Target, a peptidase A2 domain-containing protein from Cytophagales (possibly just one domain of it): MAQKESVIVPMHSIHPKPIVKATLNGKTAYFLLDTGSDINIVNSLGAGEYDFALHKVNYSNRGSIATVNGIERDFSHAYNIHMMIGGKPIHCGFVSMDISSIIKSIRKKTGISIAGIIGSDTMKSYHFIIDYENEVIAMKLEK

Starting design, a 75-residue minibinder: MLIAELEITDEELFELLDEFDEDNDVDEFRIEFGIDPEENKAYGIYNFFFKDDDEYYTFIFYPEIGRAEIYRERR

Co-folded model of the target and the binder:
């Protein structure tokens, strides 16, 4: 029962940070992989498009918070998100904030509008291998 | 030390975290995400720390099964 398989997907990025194709709640969504972020982020302005829910974090200005935006005061818990990569479910949590400036920058360079960022917590859980030589991402998932 | 086990929805948990923060003099808050390897279920860990106090509170939430556990620990 604890069988695992390697799932290999292409990089969709022209730049150093890889972009992978996923679905959020059944809709195509692209994600930037960023080892500089501990936590997953979805764009708060995408909640309507991808049909997920937000709950504002009212205590975010009481000291240090998630490393990706330890200074940010406008973020939310994001929930009711079902993500798939390579046809397999990815069980993970998200926070949400407005990342429009990042999305615009990446879209200008790559032509891809990302929906969010996958961080280190998820990449560790699924044993991601970022293979720049072959331009693929490998993940270890339960069958 | 485990101090509570709850059946709870996402929204109810986040409201509980809000109430906990309002009712206590919280100094620092941290979020971590992970996967329970035995059940292959996502979880979130919500830690609350207090100024000049070794004790902290950890809320562990499993959204896929609507379960939370609350711990009081010492660092």
């Amino acid at each position: 029962m604890a069988q695992k398989e390697s799932v290999i997907v292409p990089m969709h990025s022209i730049h150093p940070k890889p972009i992978v194709k996923a679905t959020l709640n059944g809709k195509t969504a692209y994600f930037l992989l960023d080892t500089g972020s501990d936590i997953n982020i979805v764009n708060s302005l995408g909640a309507g498009e991808y049909d997920f829910a937000l709950h504002k974090v009212n205590y975010s200005n009481r000291g240090s918070i998630a490393t990706v935006n330890g200074i940010e005061r406008d973020f939310s818990h994001a929930y009711n998100i079902h993500m798939m990569i390579g046809g397999k479910p990815i069980h993970c949590g998200f926070v949400s904030m407005d990342i429009s400036s990042i999305i615009k920058s990446i879209r200008k360079k790559t032509g891809i509008s990302i929906a969010g960022i996958i961080g280190s917590d998820t990449m560790k859980s699924y044993h991601f291998i970022i293979d720049y030589e072959n331009e693929v991402i490998a993940m270890k998932l339960e069958k | 030390m485990l101090i509570a086990e709850l059946e709870i929805t996402d929204e109810e948990l986040f409201e509980l975290l809000d109430e906990f923060d309002e009712d206590n003099d919280v100094d620092e808050f941290r979020i971590e995400f992970g996967i329970d390897p035995e059940e292959n279920k996502a979880y979130g860990i919500y830690n609350f720390f207090f100024k000049d106090d070794d004790e902290y509170y950890t809320f562990i939430f499993y959204p896929e099964i609507g379960r939370a556990e609350i711990y009081r620990e010492r660092r």

The site spanned target strands carrying His55, His77, Tyr79 and Val95, nearby loops, and a helical stretch around Ser125 and Tyr126. The binder met it mainly with its first helix and its second and third strands. All structures and binding outcomes here were computed, not measured. Each design was built on the best one so far, the incumbent, and compared with it. Mutated residues always belong to the binder, and the partners they touch belong to the target.

Design 1 combined D21L and E39L. Asp21 had rested against the target's Tyr59, while Glu39 had no steady partner. The pair was predicted to stabilize the complex and became the incumbent. Leu21 kept the Tyr59 contact, the pose shifted, and binder Asp18 gained a hydrogen bond to the backbone of target Asn58. Leucine plausibly suited an aromatic neighbor better, though Leu39, still without a partner, could have helped indirectly.

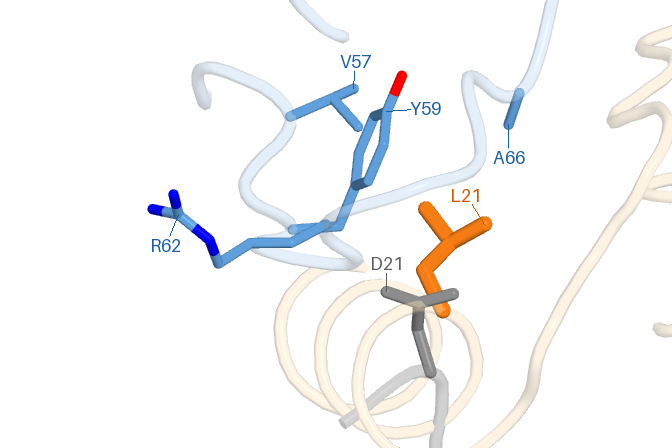
D21L near Val57, Tyr59, Arg62 and Ala66, with the old side chain gray, the new one orange and target residues blue. Each close-up shows one of several predicted models, with close polar atoms joined by dashes; the text goes by what most predictions agree on, which may be fewer bonds.

Design 2 carried E32D and I35Q. Glu32 had grazed Ile39 and Asp121, and Ile35 had packed against Ser125 and Tyr126. Computed binding fell sharply, with no reliable pose. A polar amide may have been a poor substitute for hydrocarbon beside the tyrosine ring.

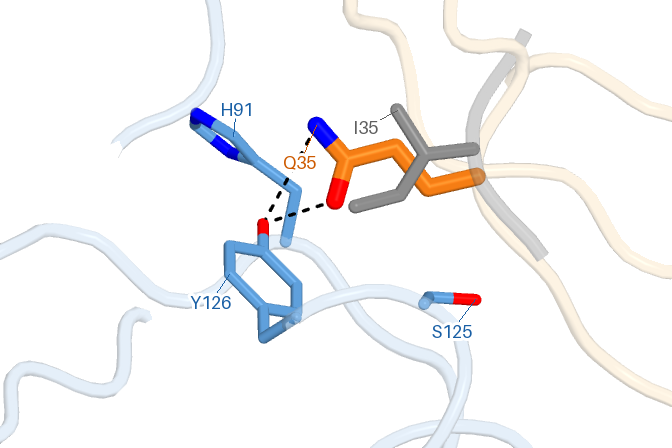
I35Q with target His91, Ser125 and Tyr126.

Design 3 tried I35L at that same Ser125 and Tyr126 patch, along with R30K, where arginine had brushed Asn69. Computed binding went up, making this the incumbent. Both new residues kept their predecessors' partners, and binder Ala42 regained a contact with target Cys92, while Leu21 slipped off Tyr59. Leucine may have fitted the patch better, but the contacts did not single out either mutation.

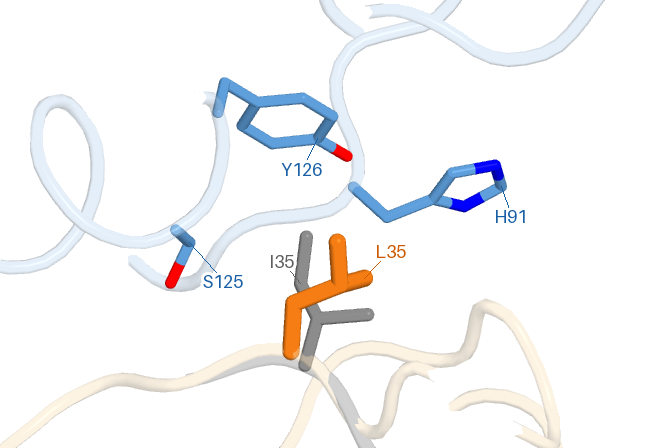
I35L beside target His91, Ser125 and Tyr126.

In design 4, L17Q replaced a leucine that skimmed His77. F29P replaced a phenylalanine that packed on Val57, Val68 and His77 and made backbone hydrogen bonds with Thr67 and Asn69. This was predicted to destabilize the complex severely, and no convincing pose emerged. Proline lacks both the ring and a backbone NH, so it probably disrupted packing and strand pairing together.

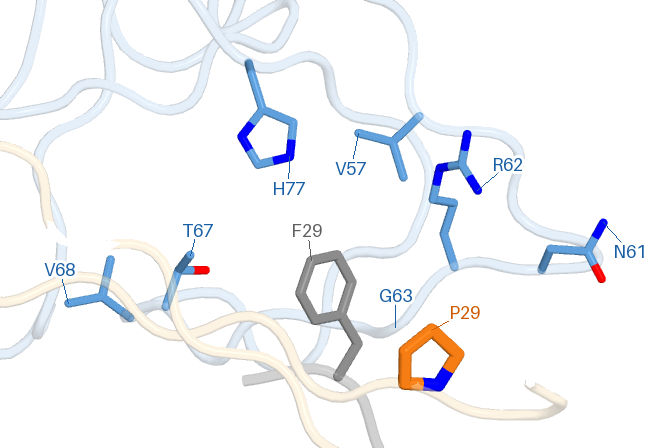
F29P among target residues including Val57, Thr67, Val68 and His77.

Design 5 paired N24A with I31T. Asn24 had no steady partner, whereas Ile31 lay against Val68 and Val95 and bonded to Asn69 through its backbone. Computed binding dropped steeply, leaving the pose uncertain. Threonine keeps the branching but is smaller and polar, which likely suited the valines poorly.

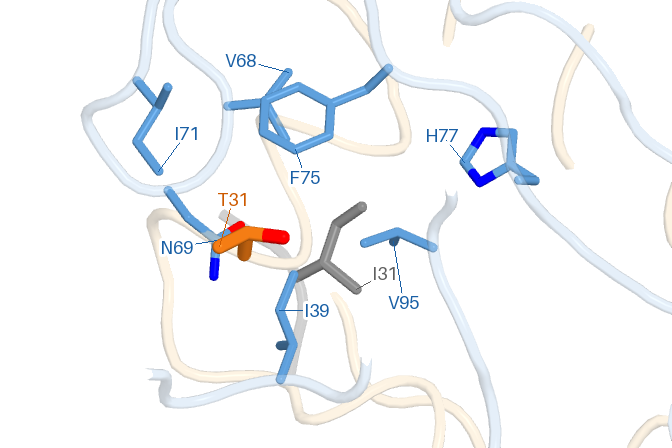
I31T laid onto the incumbent's pose, near target Val68, Asn69, Phe75 and Val95.

V26L and E28A made up design 6. Val26 had packed on Ala66, and Glu28 had lightly touched Thr67 and Gly70. The complex was predicted to be far less stable, with no dependable pose. Such modest contacts did not explain so large a loss.

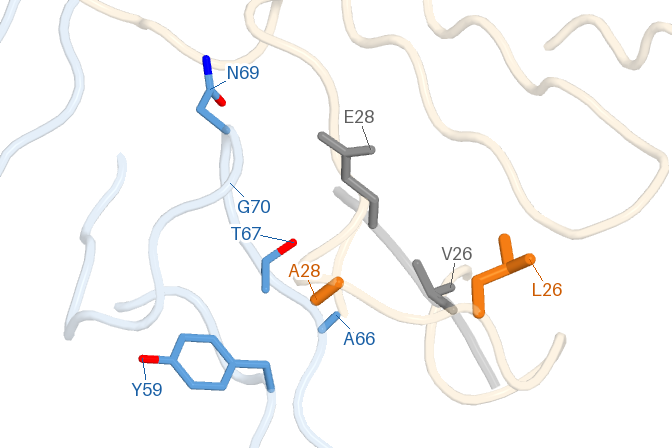
V26L and E28A laid onto the incumbent's pose, near target Ala66, Thr67 and Gly70.

Design 7 introduced F14M and E38K. Phe14 had nestled against His55, His77 and Tyr79, while Glu38 had no lasting contact. Computed binding went down heavily, and the binder could not be placed with confidence. Flexible methionine probably could not replace a flat ring among aromatic neighbors, although the charge reversal may also have mattered.

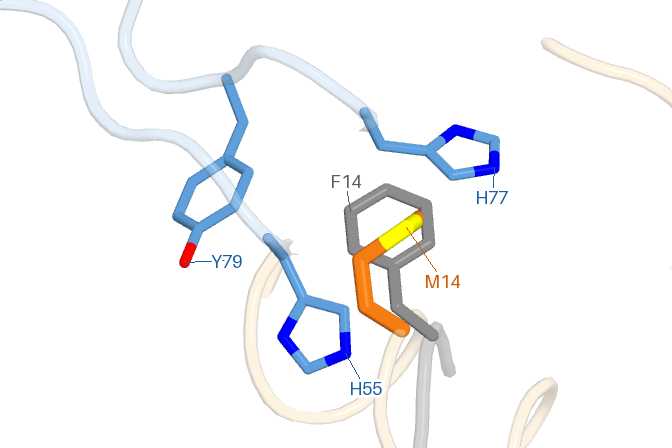
F14M with target His55, His77 and Tyr79.

Design 8 made V26Q, at the Ala66 contact, and Y46F, where tyrosine lay against His77. Together they were predicted to destabilize the complex greatly. Phe46 still met His77 and Gln26 hydrogen-bonded to Ser60, but the pose moved, separating binder Asp18 from target Asn58 and binder Phe29 from target Val68. Since leucine had also fared badly at position 26, larger side chains may have crowded this loop.

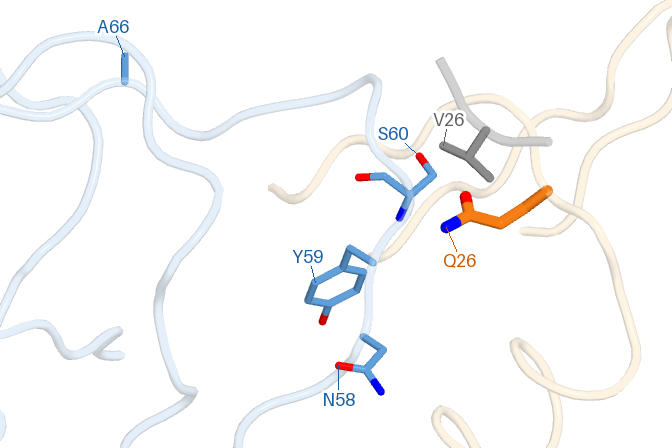
V26Q near target Asn58, Tyr59, Ser60 and Ala66.

Design 9 brought in D18R and L35E. Asp18 had hydrogen-bonded to His55 and the Asn58 backbone, and Leu35 had covered Ser125 and Tyr126. Computed binding plunged, with no trustworthy pose. Either mutation could have been responsible: arginine cannot accept hydrogen bonds as aspartate does, and glutamate put a charge where hydrocarbon had packed.

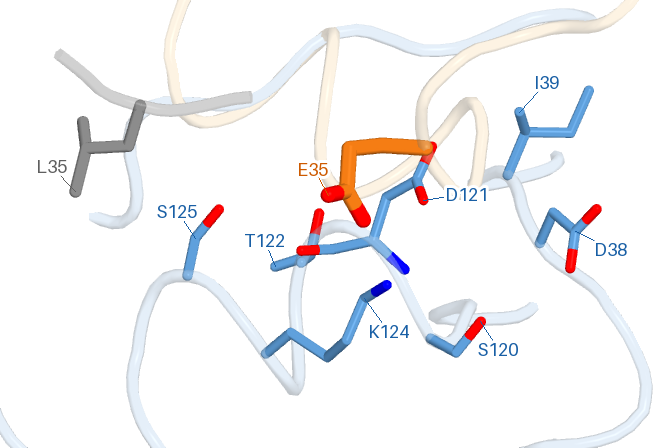
L35E laid onto the incumbent's pose, near target residues including Asp121, Lys124 and Ser125.

Design 10 restored the original aspartate with L21D and added K41S. Leu21 had been loosely touching Val57, Asn58, Arg62 and Ala66, and Lys41 had no steady partner. The prediction was a much less stable complex. Asp21 formed a salt bridge with Arg62, but the pose shifted, and binder Asp18 and Phe29 again lost Asn58 and Val68. The new ion pair apparently did not make up for them.

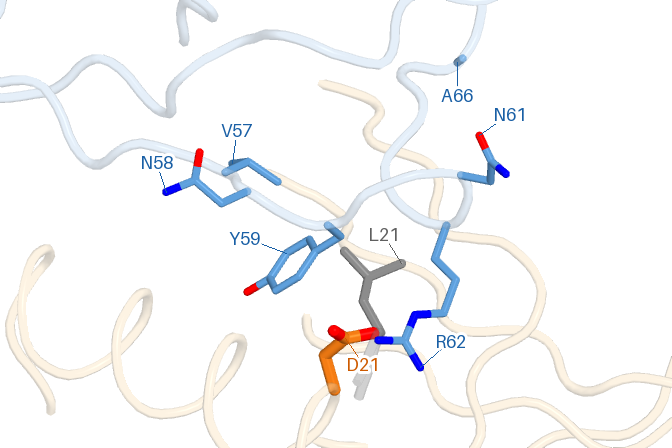
L21D near target residues including Val57, Asn58, Arg62 and Ala66.

Design 11 combined F14L, in the His55, His77 and Tyr79 cluster, with I31S, against Val68 and Val95. Computed binding was far lower, and no clear pose was found. Both mutations removed nonpolar bulk, so either patch may have been left underfilled.

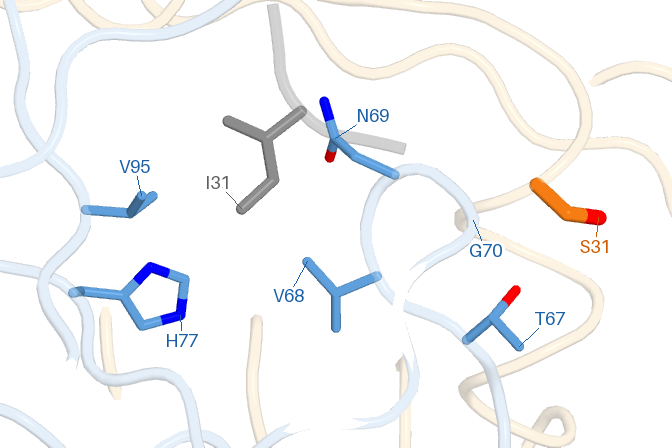
I31S laid onto the incumbent's pose, near target residues including Val68, Asn69 and Val95.

Design 12 carried E32R and A42G. Glu32 had only grazed Ile39 and Asp121, and Ala42 had packed on His91 and Cys92. These mutations were predicted to stabilize the complex, and the design took over as incumbent. Arg32 lay against Asp38 and Asp121, forming a salt bridge with the latter, while Gly42 kept only a faint touch on His91. A positive charge beside these aspartates was the likelier source of the gain, though it was never tested alone.

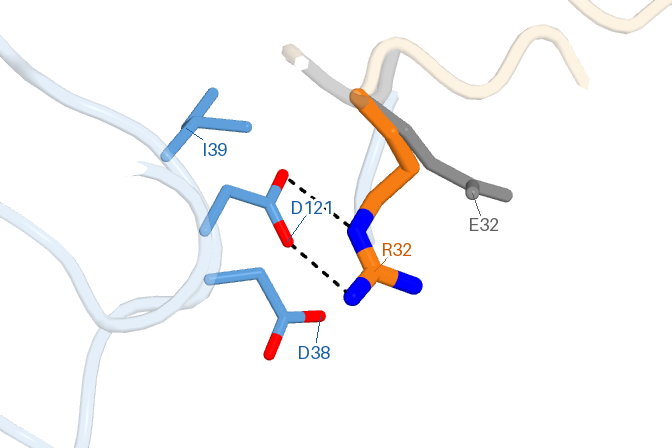
E32R with target Asp38, Ile39 and Asp121.

In design 13, D10W replaced an aspartate resting on Tyr79, and K30S replaced a lysine that brushed Asn69. Computed binding declined sharply. Trp10 still packed on Tyr79 and Ser30 had no steady partner, while binder Asp18 lost Asn58 and binder Ile31 lost Phe75. The bulky indole may have nudged the helix out of place.

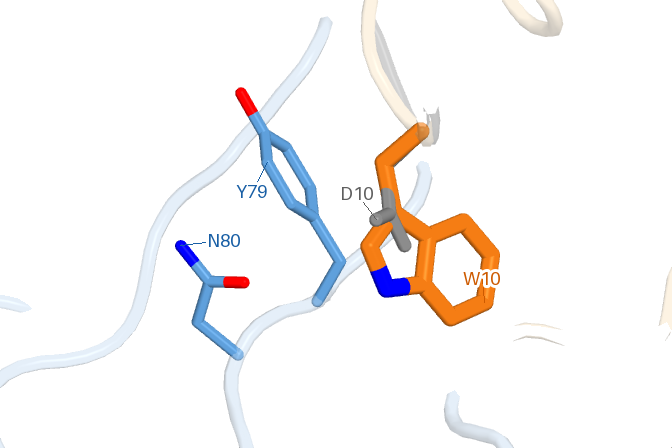
D10W beside target Tyr79 and Asn80.

Design 14 changed the helix with F14R and D18N. Phe14 had filled the aromatic cluster, and Asp18 had bonded to His55 and Asn58. A large destabilization was predicted, without a reliable pose. Arginine presumably fitted the cluster poorly, and asparagine gave up a charge that may have strengthened those hydrogen bonds.

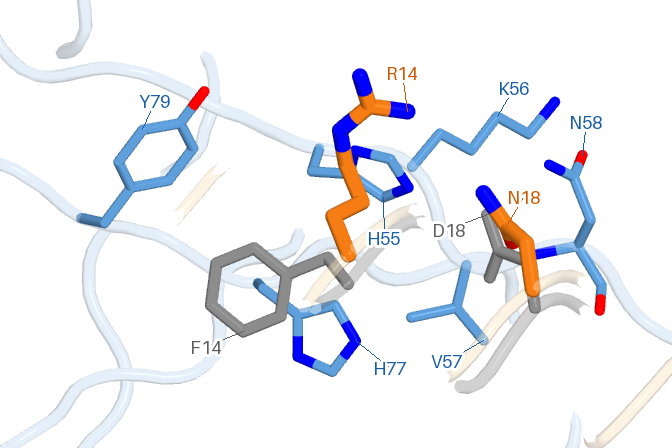
F14R and D18N laid onto the incumbent's pose, near target His55, Asn58, His77 and Tyr79.

Design 15 tested D10E, at the Tyr79 contact, with E64K, where glutamate had packed against His91 and hydrogen-bonded to it. Computed binding went down. Glu10 stayed on Tyr79, but Lys64 hardly reached His91, which suggested the lost hydrogen bond as the cause.

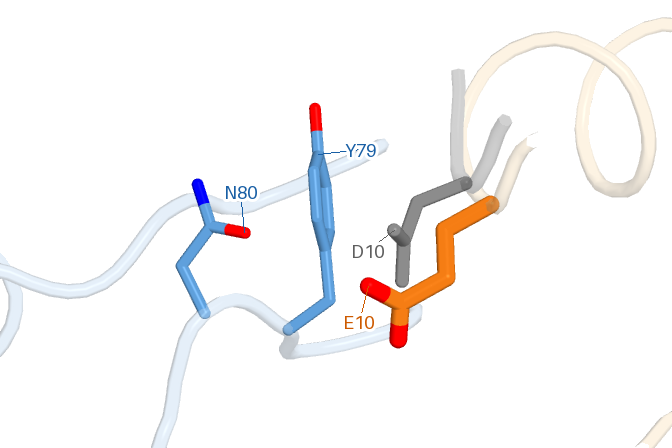
D10E beside target Tyr79 and Asn80.

Design 16 joined E15L to F29A. Glu15 had skimmed His55, and Phe29 had packed on Val68 while pairing with the Asn69 backbone. This was predicted to destabilize the complex badly, and the pose was left unresolved. Unlike proline, alanine can still donate a backbone hydrogen bond, so the ring itself probably mattered.

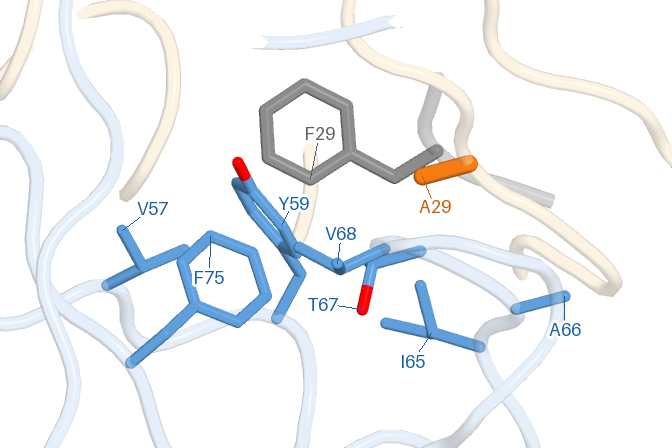
F29A among target residues including Val57, Ala66, Val68 and Phe75.

Design 17 combined F14L, in the aromatic cluster, with E64S, at the His91 hydrogen bond. Computed binding fell a long way. Leu14 still touched His55, His77 and Tyr79, but Ser64 lost His91. Binder Leu21, Asn24 and Leu35 gained contacts, while Asp18 let go of target Asn58 and Ile31 of target Val95. Leucine evidently could reach the same neighbors as phenylalanine, perhaps without seating the helix as well.

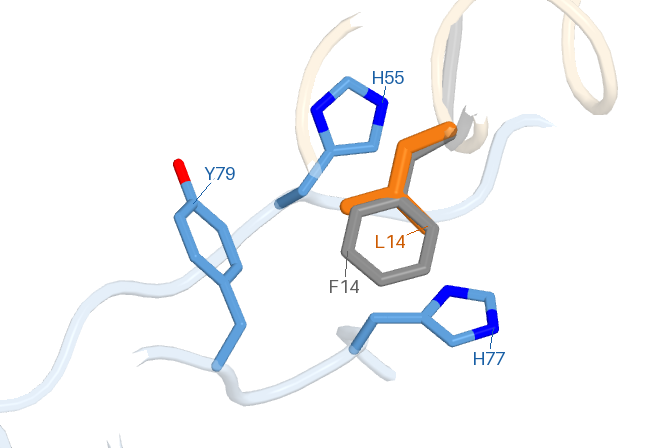
F14L with target His55, His77 and Tyr79.

The best overall was design 12, which carried D21L, R30K, E32R, I35L, E39L and A42G. It had a confidently modelled interface and far better computed binding than the start.

Its sequence: MLIAELEITDEELFELLDEFLEDNDVDEFKIRFGLDPELNKGYGIYNFFFKDDDEYYTFIFYPEIGRAEIYRERR

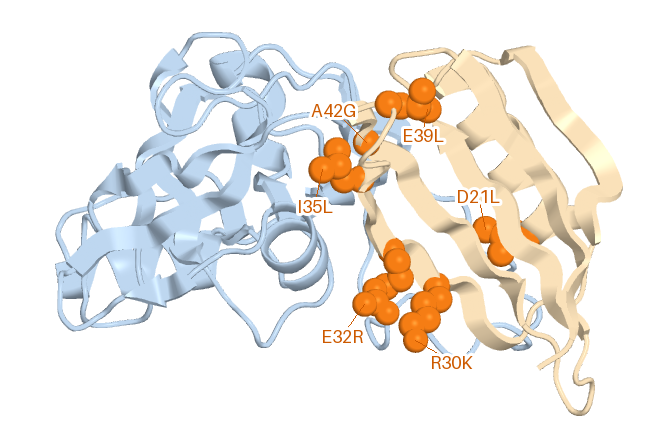
The final complex, with the target pale blue, the binder pale orange and side chains that differ from the start as orange spheres.

Because mutations always came in pairs, the preferences at individual positions remained inferences. On the binder's helix, the predictions favored phenylalanine at 14 against the target's His55, His77 and Tyr79, aspartate at 18 for His55 and Asn58, and leucine over aspartate at 21. Along the second strand, they favored Phe29 on target Val68 and Ile31 on target Phe75 and Val95, both with backbone bonds to Asn69, followed by arginine at 32 beside Asp38 and Asp121, and an aliphatic residue at 35 for Ser125 and Tyr126. Binder Phe33 was never varied but packed on target Ile39 and Gly93 to Val95, and binder Glu64 appeared worth keeping for His91.

The predictions disfavored shrinking the nonpolar anchors or making them polar, putting proline in the pairing strand, and enlarging binder positions 10 or 26. A new salt bridge or hydrogen bond was not enough when the binder lost its hold on the target's Asn58 and Val68.